# Shaping a nanobody interface with triphosphate tunnel metalloenzyme

The starting design, a 118-residue nanobody, lay across strands and loops of its target, triphosphate tunnel metalloenzyme, using all three CDRs and part of its framework. All structures and changes in binding described here were computed predictions rather than measurements.

Target sequence: MGKEIERRFKLDGIPEGVDTVRFKLINQQFIVTGFEEVRVRKTVSGAIIKYNLTIKRGKGLERKETEVPITEQTYNRLVELSQHEPLEKVRYEVELENGKIAEIDRFFHDTSLVVVEVEFKTVEEAEQFKPPIWFGEEITRKSQYNSVDLWKSINGQGDQNNDIN

Starting nanobody: QVQLVESGGGLVQAGGSLRLSCAASGSIFRIYLMGWYRQAPGKQRDFLAVINDGGRTIYADSVKGRFTISRDNAKNTAYLQMNSLKVEDTAVYYCAAYIDYPGPNDYWGQGTQVTVSS

Predicted structure:
């Protein structure tokens, strides 16, 4: 079980100069929501297609994470269990002046939403990070922008749509 | 392999409209995403719009409301309807497709010129 430490921000759009030709197509489905999140993800990046299962625990800046590769068949079977619309996004990557990679996401369900994420090795490093001017409002601790909550918003307003089955 | 061919470019007056087409041919089982990009002289190739296999779309802010992407899955063809064209829309327009097939997953057309005159 590893650690995930990241800060997230809103953007008004993709900044000029970002390479928008190279991107990842990401399709996500949530199997278990709540305190523990279980997610399956298909990532298309150039000639490479990856399928992963991820278990996350915790909230906010630092979360515990386990990620393992799965087969396409396992991915398809788990997506069928969900019976919900997947969260689908396009991810761009840009190198910041400090050498870190920022990940910029646009979402098919809400084209007005653009989110940038930066991952860190330690909480201290994350707290010392000074976001570039083109980063907007910090949303690190705003749960409505977590992937699981975006997925819930696509799939209805009732809590029963998020029941674990 | 997969080939993408763009068509529909040309010369148009500002305020006018054009419809671009991108036909994919070859051994195609499933196209996840089709998209349009453009490259003006001396500029980087810029994202305009993408459409997934379910018909959901993402647009660049600069063209939202003026451009509409659509696709015909039976023909493996994407379209870009461009309305209210401006001189700054002058560029070479490229189609891209992302395909679930062994080997390269992203394919690009050769481009079609769009020139908007005042």

Residues are numbered sequentially along each chain, not by an antibody scheme. The binder's CDR1 met target Phe23, Leu25 and Lys42, while CDR2 covered target Phe108 and reached Glu85, Glu88 and Arg106. CDR3 touched target Phe23 and the Gly46 loop, and the framework rested on target Thr20 and Val21. Each variant carried swaps in the binder and was compared with its parent, the best design up to that point.

## Around target Phe23 and Phe108

The first swap, tyrosine 98 to asparagine, replaced a CDR3 ring that lay against target Phe23. Predicted binding was stronger, and the variant became the parent. Asn98 kept that contact, reached target Val44 and hydrogen-bonded to the backbone of Val44 and Gly46. A smaller side chain probably fitted this space better than the ring.

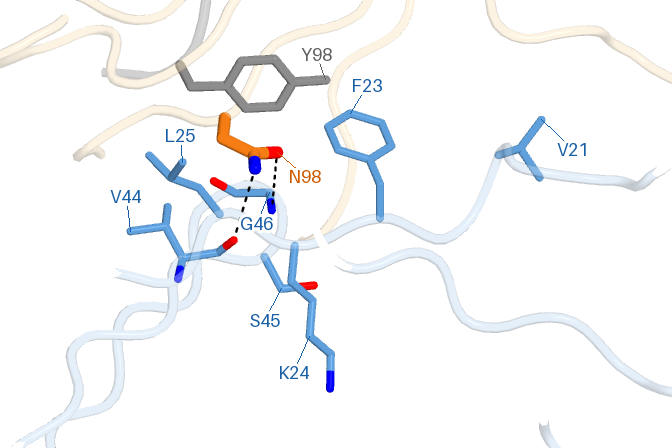
Tyrosine 98 to asparagine, with the old side chain in gray, the new in orange, and target residues including Phe23, Val44 and Gly46 in blue. Dashes in these pictures mark polar contacts in a single prediction; a bond that most other predictions lack is treated as absent in the text.

In CDR1, leucine 33 to serine changed a residue nestled against target Phe23 and Leu25. The swap was predicted to diminish binding greatly, and no reliable pose emerged. Small, polar serine presumably could not cover this hydrophobic patch.

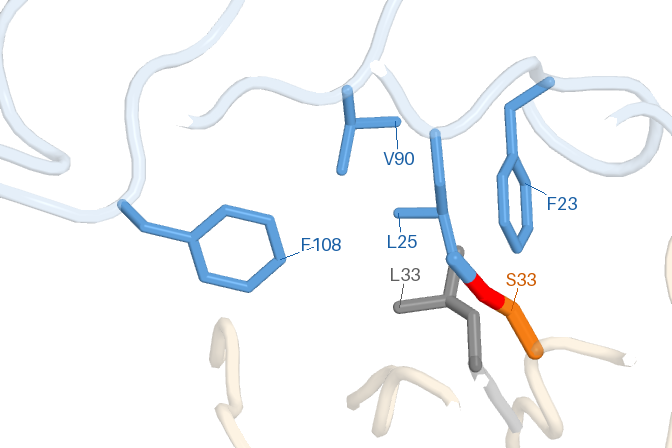
Leucine 33 to serine, beside target Phe23, Leu25 and Phe108.

Arginine 56 to histidine and isoleucine 58 to methionine were paired in CDR2, where both original residues touched target Phe108 and Ile58 also met target Arg106. The variant was predicted to bind more weakly. Its placement was uncertain; either swap could have disturbed the packing around Phe108.

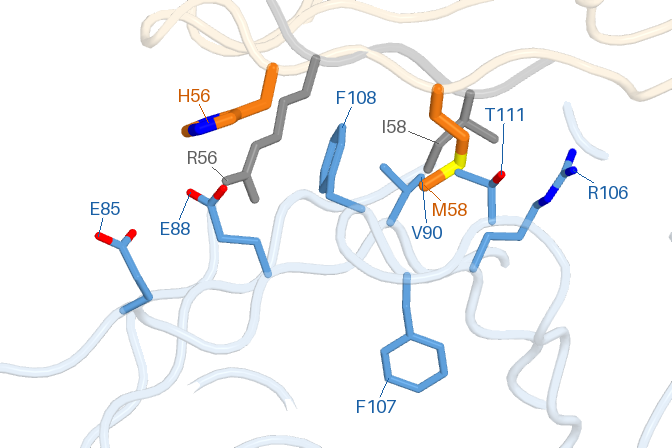
Arginine 56 to histidine and isoleucine 58 to methionine, near target Glu85, Arg106 and Phe108.

Another variant combined tyrosine 32 to isoleucine with asparagine 52 to tyrosine. Tyr32 in CDR1 had hydrogen-bonded to target Lys42 and touched Leu25, Val44 and Ile49; Asn52 in CDR2 had hydrogen-bonded to target Glu88 and touched Phe108. Predicted binding was far weaker, with no dependable pose. Losing either hydrogen bond may have contributed.

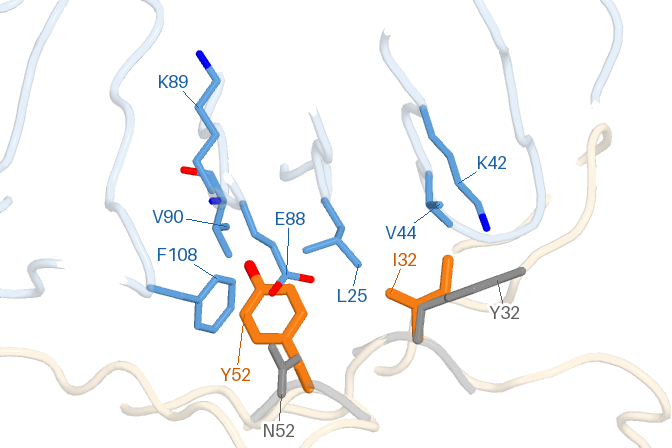
Tyrosine 32 to isoleucine and asparagine 52 to tyrosine, laid onto the parent's pose near target Lys42, Glu88 and Phe108.

## CDR3 and the neighbouring loops

Isoleucine 99 to valine shortened a CDR3 residue whose backbone hydrogen-bonded to that of target Gly46. This was expected to hurt binding, and the pose became uncertain. The contacts did not explain why, since valine offers the same backbone.

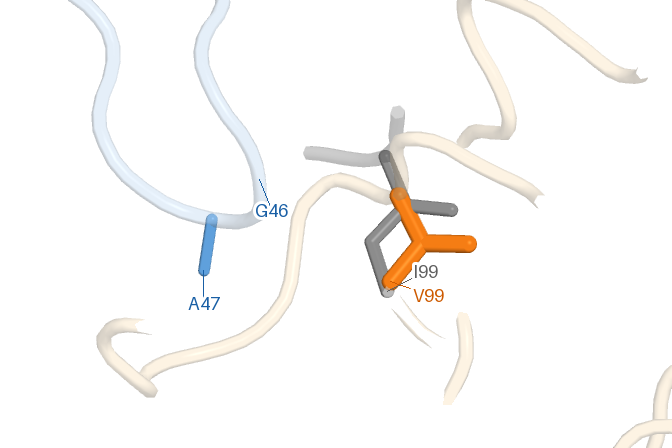
Isoleucine 99 to valine, beside target Gly46 and Ala47.

Three swaps then came together: aspartate 53 to arginine, asparagine 98 to phenylalanine and tyrosine 101 to aspartate. Asp53 had no consistent partner, Asn98 bonded to the target backbone, and Tyr101 grazed target Ala47. The combination was predicted to be harmful. Arg53 found no lasting partner, Asp101 brushed target Ile49, and Phe98 retained only target Phe23, although binder Asp100 gained a salt bridge to target Lys42. Restoring a ring at position 98 was one possible cause.

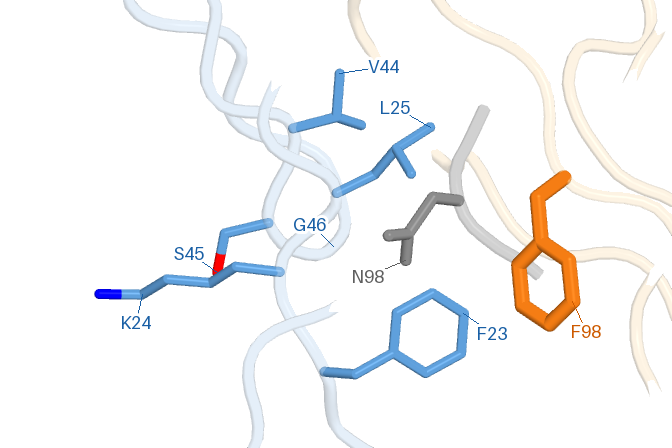
Asparagine 98 to phenylalanine, among target Phe23, Val44 and Gly46.

Leucine 33 to isoleucine altered the branching of the CDR1 side chain on target Phe23 and Leu25. Predicted binding was weaker, and the binder could not be placed reliably. Because the two residues share size and hydrophobicity, shape appeared to matter here.

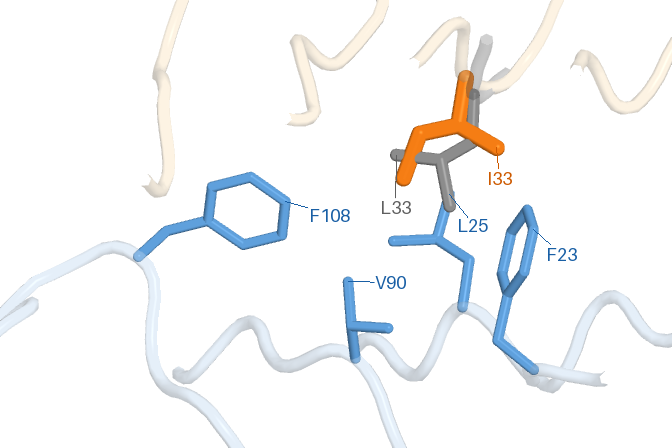
Leucine 33 to isoleucine, beside target Phe23, Leu25 and Phe108.

Isoleucine 58 to valine, alanine 96 to glycine and tyrosine 107 to leucine trimmed residues that touched, respectively, target Arg106 and Phe108, target Phe23, and target Ala47. Together they were predicted to diminish binding sharply. No trustworthy pose remained, perhaps because nonpolar surface had been removed at several sites at once.

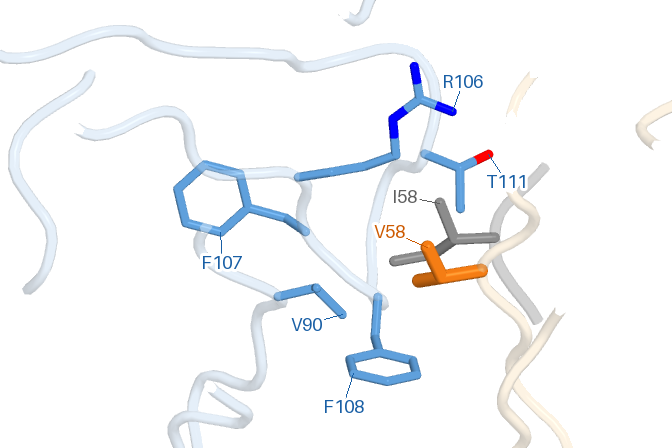
Isoleucine 58 to valine, near target Arg106, Phe107 and Phe108.

Aspartate 100 to arginine reversed the charge of a CDR3 residue resting on target Ile49. The variant was predicted to bind far more weakly and lacked a clear pose. Repulsion from nearby target Lys42, or arginine's bulk, may have been responsible.

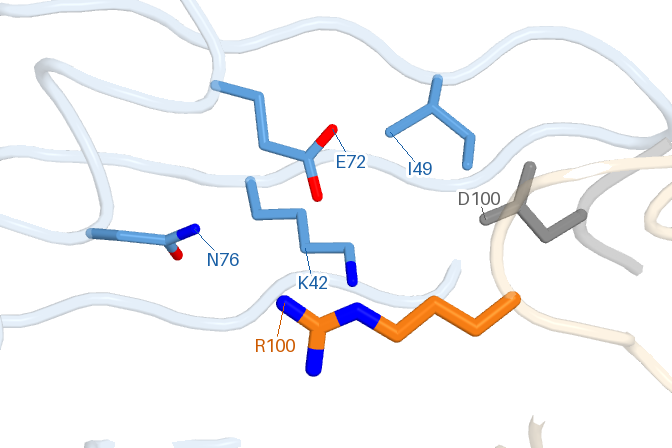
Aspartate 100 to arginine, near target Lys42, Ile49 and Glu72.

Alanine 96 to isoleucine and asparagine 98 to isoleucine changed two CDR3 residues on target Phe23, the latter also bonded to the backbone of target Val44 and Gly46. Predicted binding was much stronger, and both swaps were carried forward. Each isoleucine lay against Phe23, and the hydrogen bonds from position 98 disappeared. Elsewhere, binder Leu33 regained target Phe108, and framework Tyr37 regained its hydrogen bond to target Thr20. Aliphatic packing around Phe23 plausibly outweighed the lost bonds, though neither swap was tested alone.

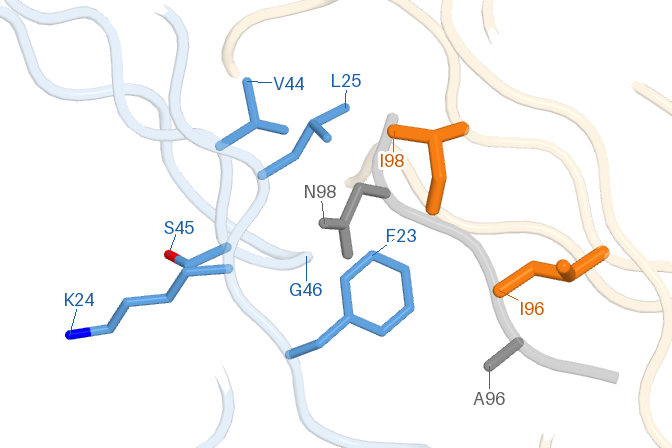
Alanine 96 to isoleucine and asparagine 98 to isoleucine, by target Phe23, Leu25 and Val44.

## The acidic edge and the hydrophobic centre

Glycine 54 to arginine added a long, positive side chain at a CDR2 position without a stable target contact. The swap was predicted to boost binding and entered the parent. Arg54 lay against target Glu85; its charge probably suited this acidic edge, although no salt bridge appeared.

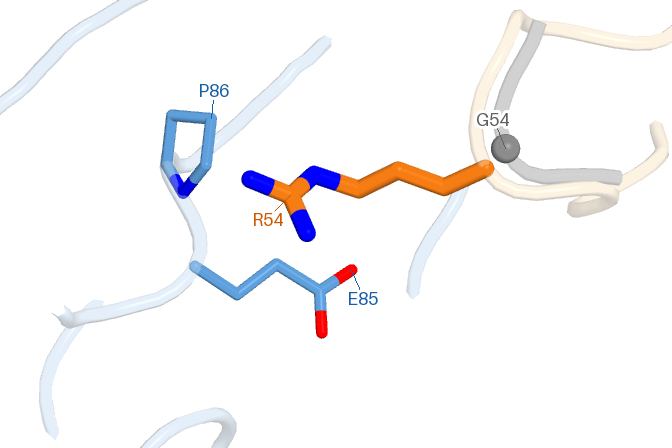
Glycine 54 to arginine, beside target Glu85 and Pro86.

Arginine 54 to aspartate and isoleucine 98 to histidine replaced residues touching target Glu85 and Phe23, respectively. The pair was expected to hurt binding badly, and the pose was unresolved. An acid facing Glu85 and a polar ring beside Phe23 were both plausible liabilities.

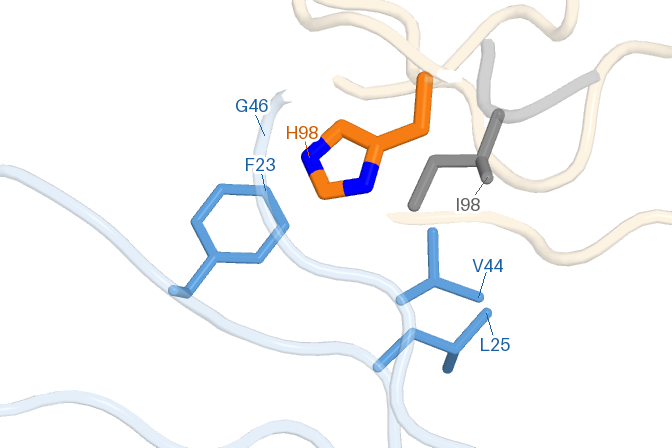
Isoleucine 98 to histidine, among target Phe23, Leu25 and Val44.

Isoleucine 58 to valine was next paired with isoleucine 98 to lysine. Ile58 had spanned target Arg106, Phe107 and Phe108, while Ile98 sat on target Phe23. Predicted binding was far weaker. Val58 exchanged Phe107 for target Thr111, and Lys98 stayed on Phe23, hydrogen-bonding to its backbone. Binder Arg54 shifted into a salt bridge with target Glu88. These polar gains apparently could not offset a charge in the hydrophobic patch, reduced packing at position 58, or both.

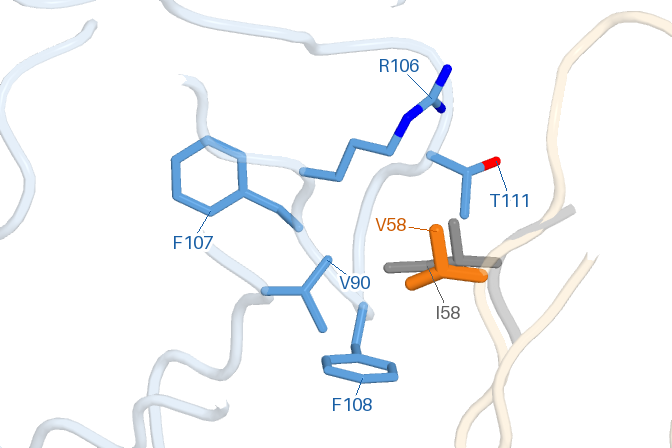
Isoleucine 58 to valine, near target Arg106, Phe108 and Thr111.

Leucine 33 to tyrosine, asparagine 52 to arginine and proline 104 to glutamine involved all three CDRs. Leu33 had touched target Phe23 and Phe108, Asn52 had engaged target Glu88 and Phe108, and Pro104 had skimmed target Gly46 and Ala47. The set was predicted to be very harmful. Arg52 formed a salt bridge with Glu88 but left Phe108, Tyr33 traded Phe23 for target Leu25, and Gln104 remained peripheral. Poorer coverage of the two phenylalanines may have outweighed the new charge pair.

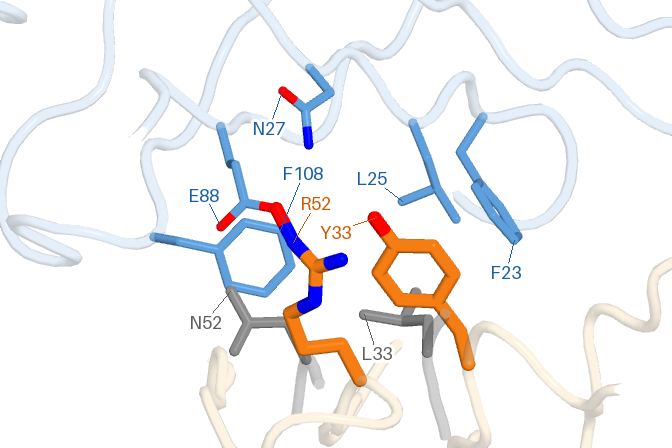
Leucine 33 to tyrosine and asparagine 52 to arginine, near target Phe23, Glu88 and Phe108.

## Near target Lys42 and Arg106

A further variant joined tyrosine 32 to glutamate, isoleucine 99 to threonine and asparagine 105 to glycine. Tyr32 had touched target Leu25 and hydrogen-bonded to Lys42, Ile99 now lacked a regular partner, and Asn105 grazed target Gly46 and Ala47. The variant was predicted to bind more tightly and became the parent. Glu32 kept Leu25 and formed a salt bridge with Lys42, while Thr99 and Gly105 made little or no contact, and binder Ile98 reached target Val44. The salt bridge offered a likely explanation, but the three swaps could not be separated.

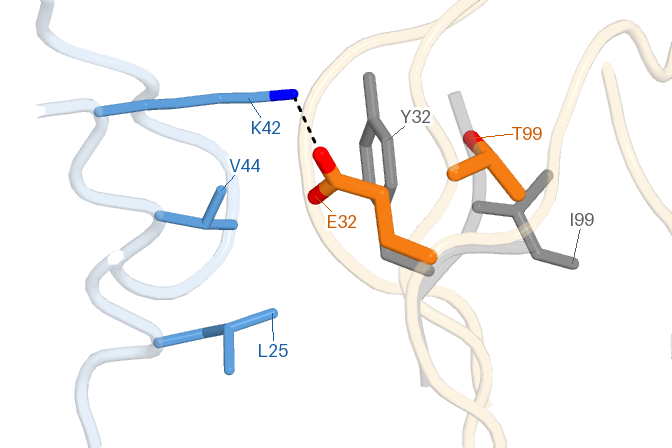
Tyrosine 32 to glutamate and isoleucine 99 to threonine, with target Leu25, Lys42 and Val44.

Tyrosine 59 to aspartate changed a CDR2 residue that hydrogen-bonded through its backbone to target Arg106. The swap was predicted to be harmless but brought no clear gain, so the parent stayed. Asp59 preserved the bond, suggesting that the side chain mattered little.

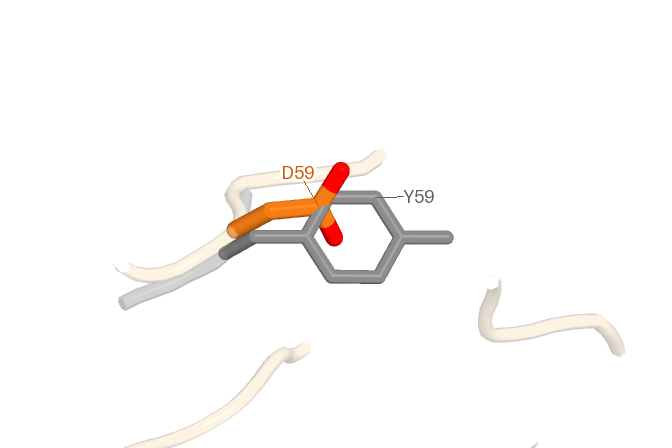
Tyrosine 59 to aspartate, with no target residue close enough to be drawn.

Tyrosine 59 to aspartate was also combined with isoleucine 98 to phenylalanine and tyrosine 101 to aspartate. In the parent, Tyr59 bonded to target Arg106, Ile98 contacted target Phe23, Leu25 and Val44, and Tyr101 had no lasting partner. Predicted binding was much weaker. Asp59 and Phe98 kept the same partners and Asp101 brushed target Ile49, but binder Ile96 lost Phe23, and framework Asp46 and Phe47 lost hydrogen bonds to target Thr20. As Asp59 alone had been neutral, crowding by Phe98 or the charge of Asp101 seemed likelier causes.

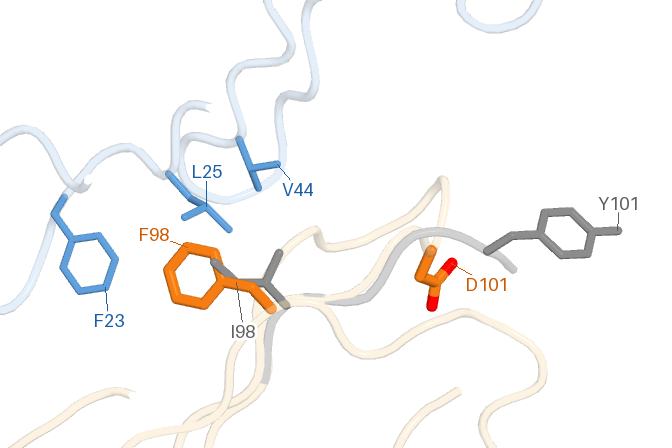
Isoleucine 98 to phenylalanine and tyrosine 101 to aspartate, with target Phe23, Leu25 and Val44.

## The interface as a whole

The best design differed from the start by Glu32, Arg54, Ile96, Ile98, Thr99 and Gly105. It was predicted to bind far more tightly, with a confidently modelled interface.

Final nanobody: QVQLVESGGGLVQAGGSLRLSCAASGSIFRIELMGWYRQAPGKQRDFLAVINDRGRTIYADSVKGRFTISRDNAKNTAYLQMNSLKVEDTAVYYCIAITDYPGPGDYWGQGTQVTVSS

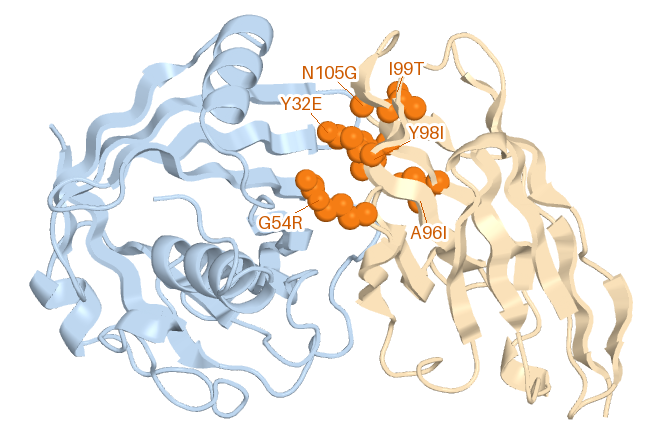
The final complex, with the target in pale blue, the binder in pale orange and side chains that differ from the start as orange spheres.

The predictions favored a binder that covered target Phe23 with aliphatic side chains: leucine specifically at 33, and isoleucines at 96 and 98, which were supported as a pair. Around target Phe108, they favored retaining binder Asn52, Arg56 and Ile58, though these were changed only in combinations. At the edges, the preferred design matched charges, placing Arg54 beside target Glu85, and Glu32 and Asp100 against target Lys42, while its framework held target Thr20 and Val21.

The predictions argued against serine or isoleucine at binder position 33 and arginine at 100. Rings or lysine at 98, and valine at 58, also accompanied weaker predicted binding. New salt bridges did not rescue variants that disturbed the packing around the target's Phe23 and Phe108.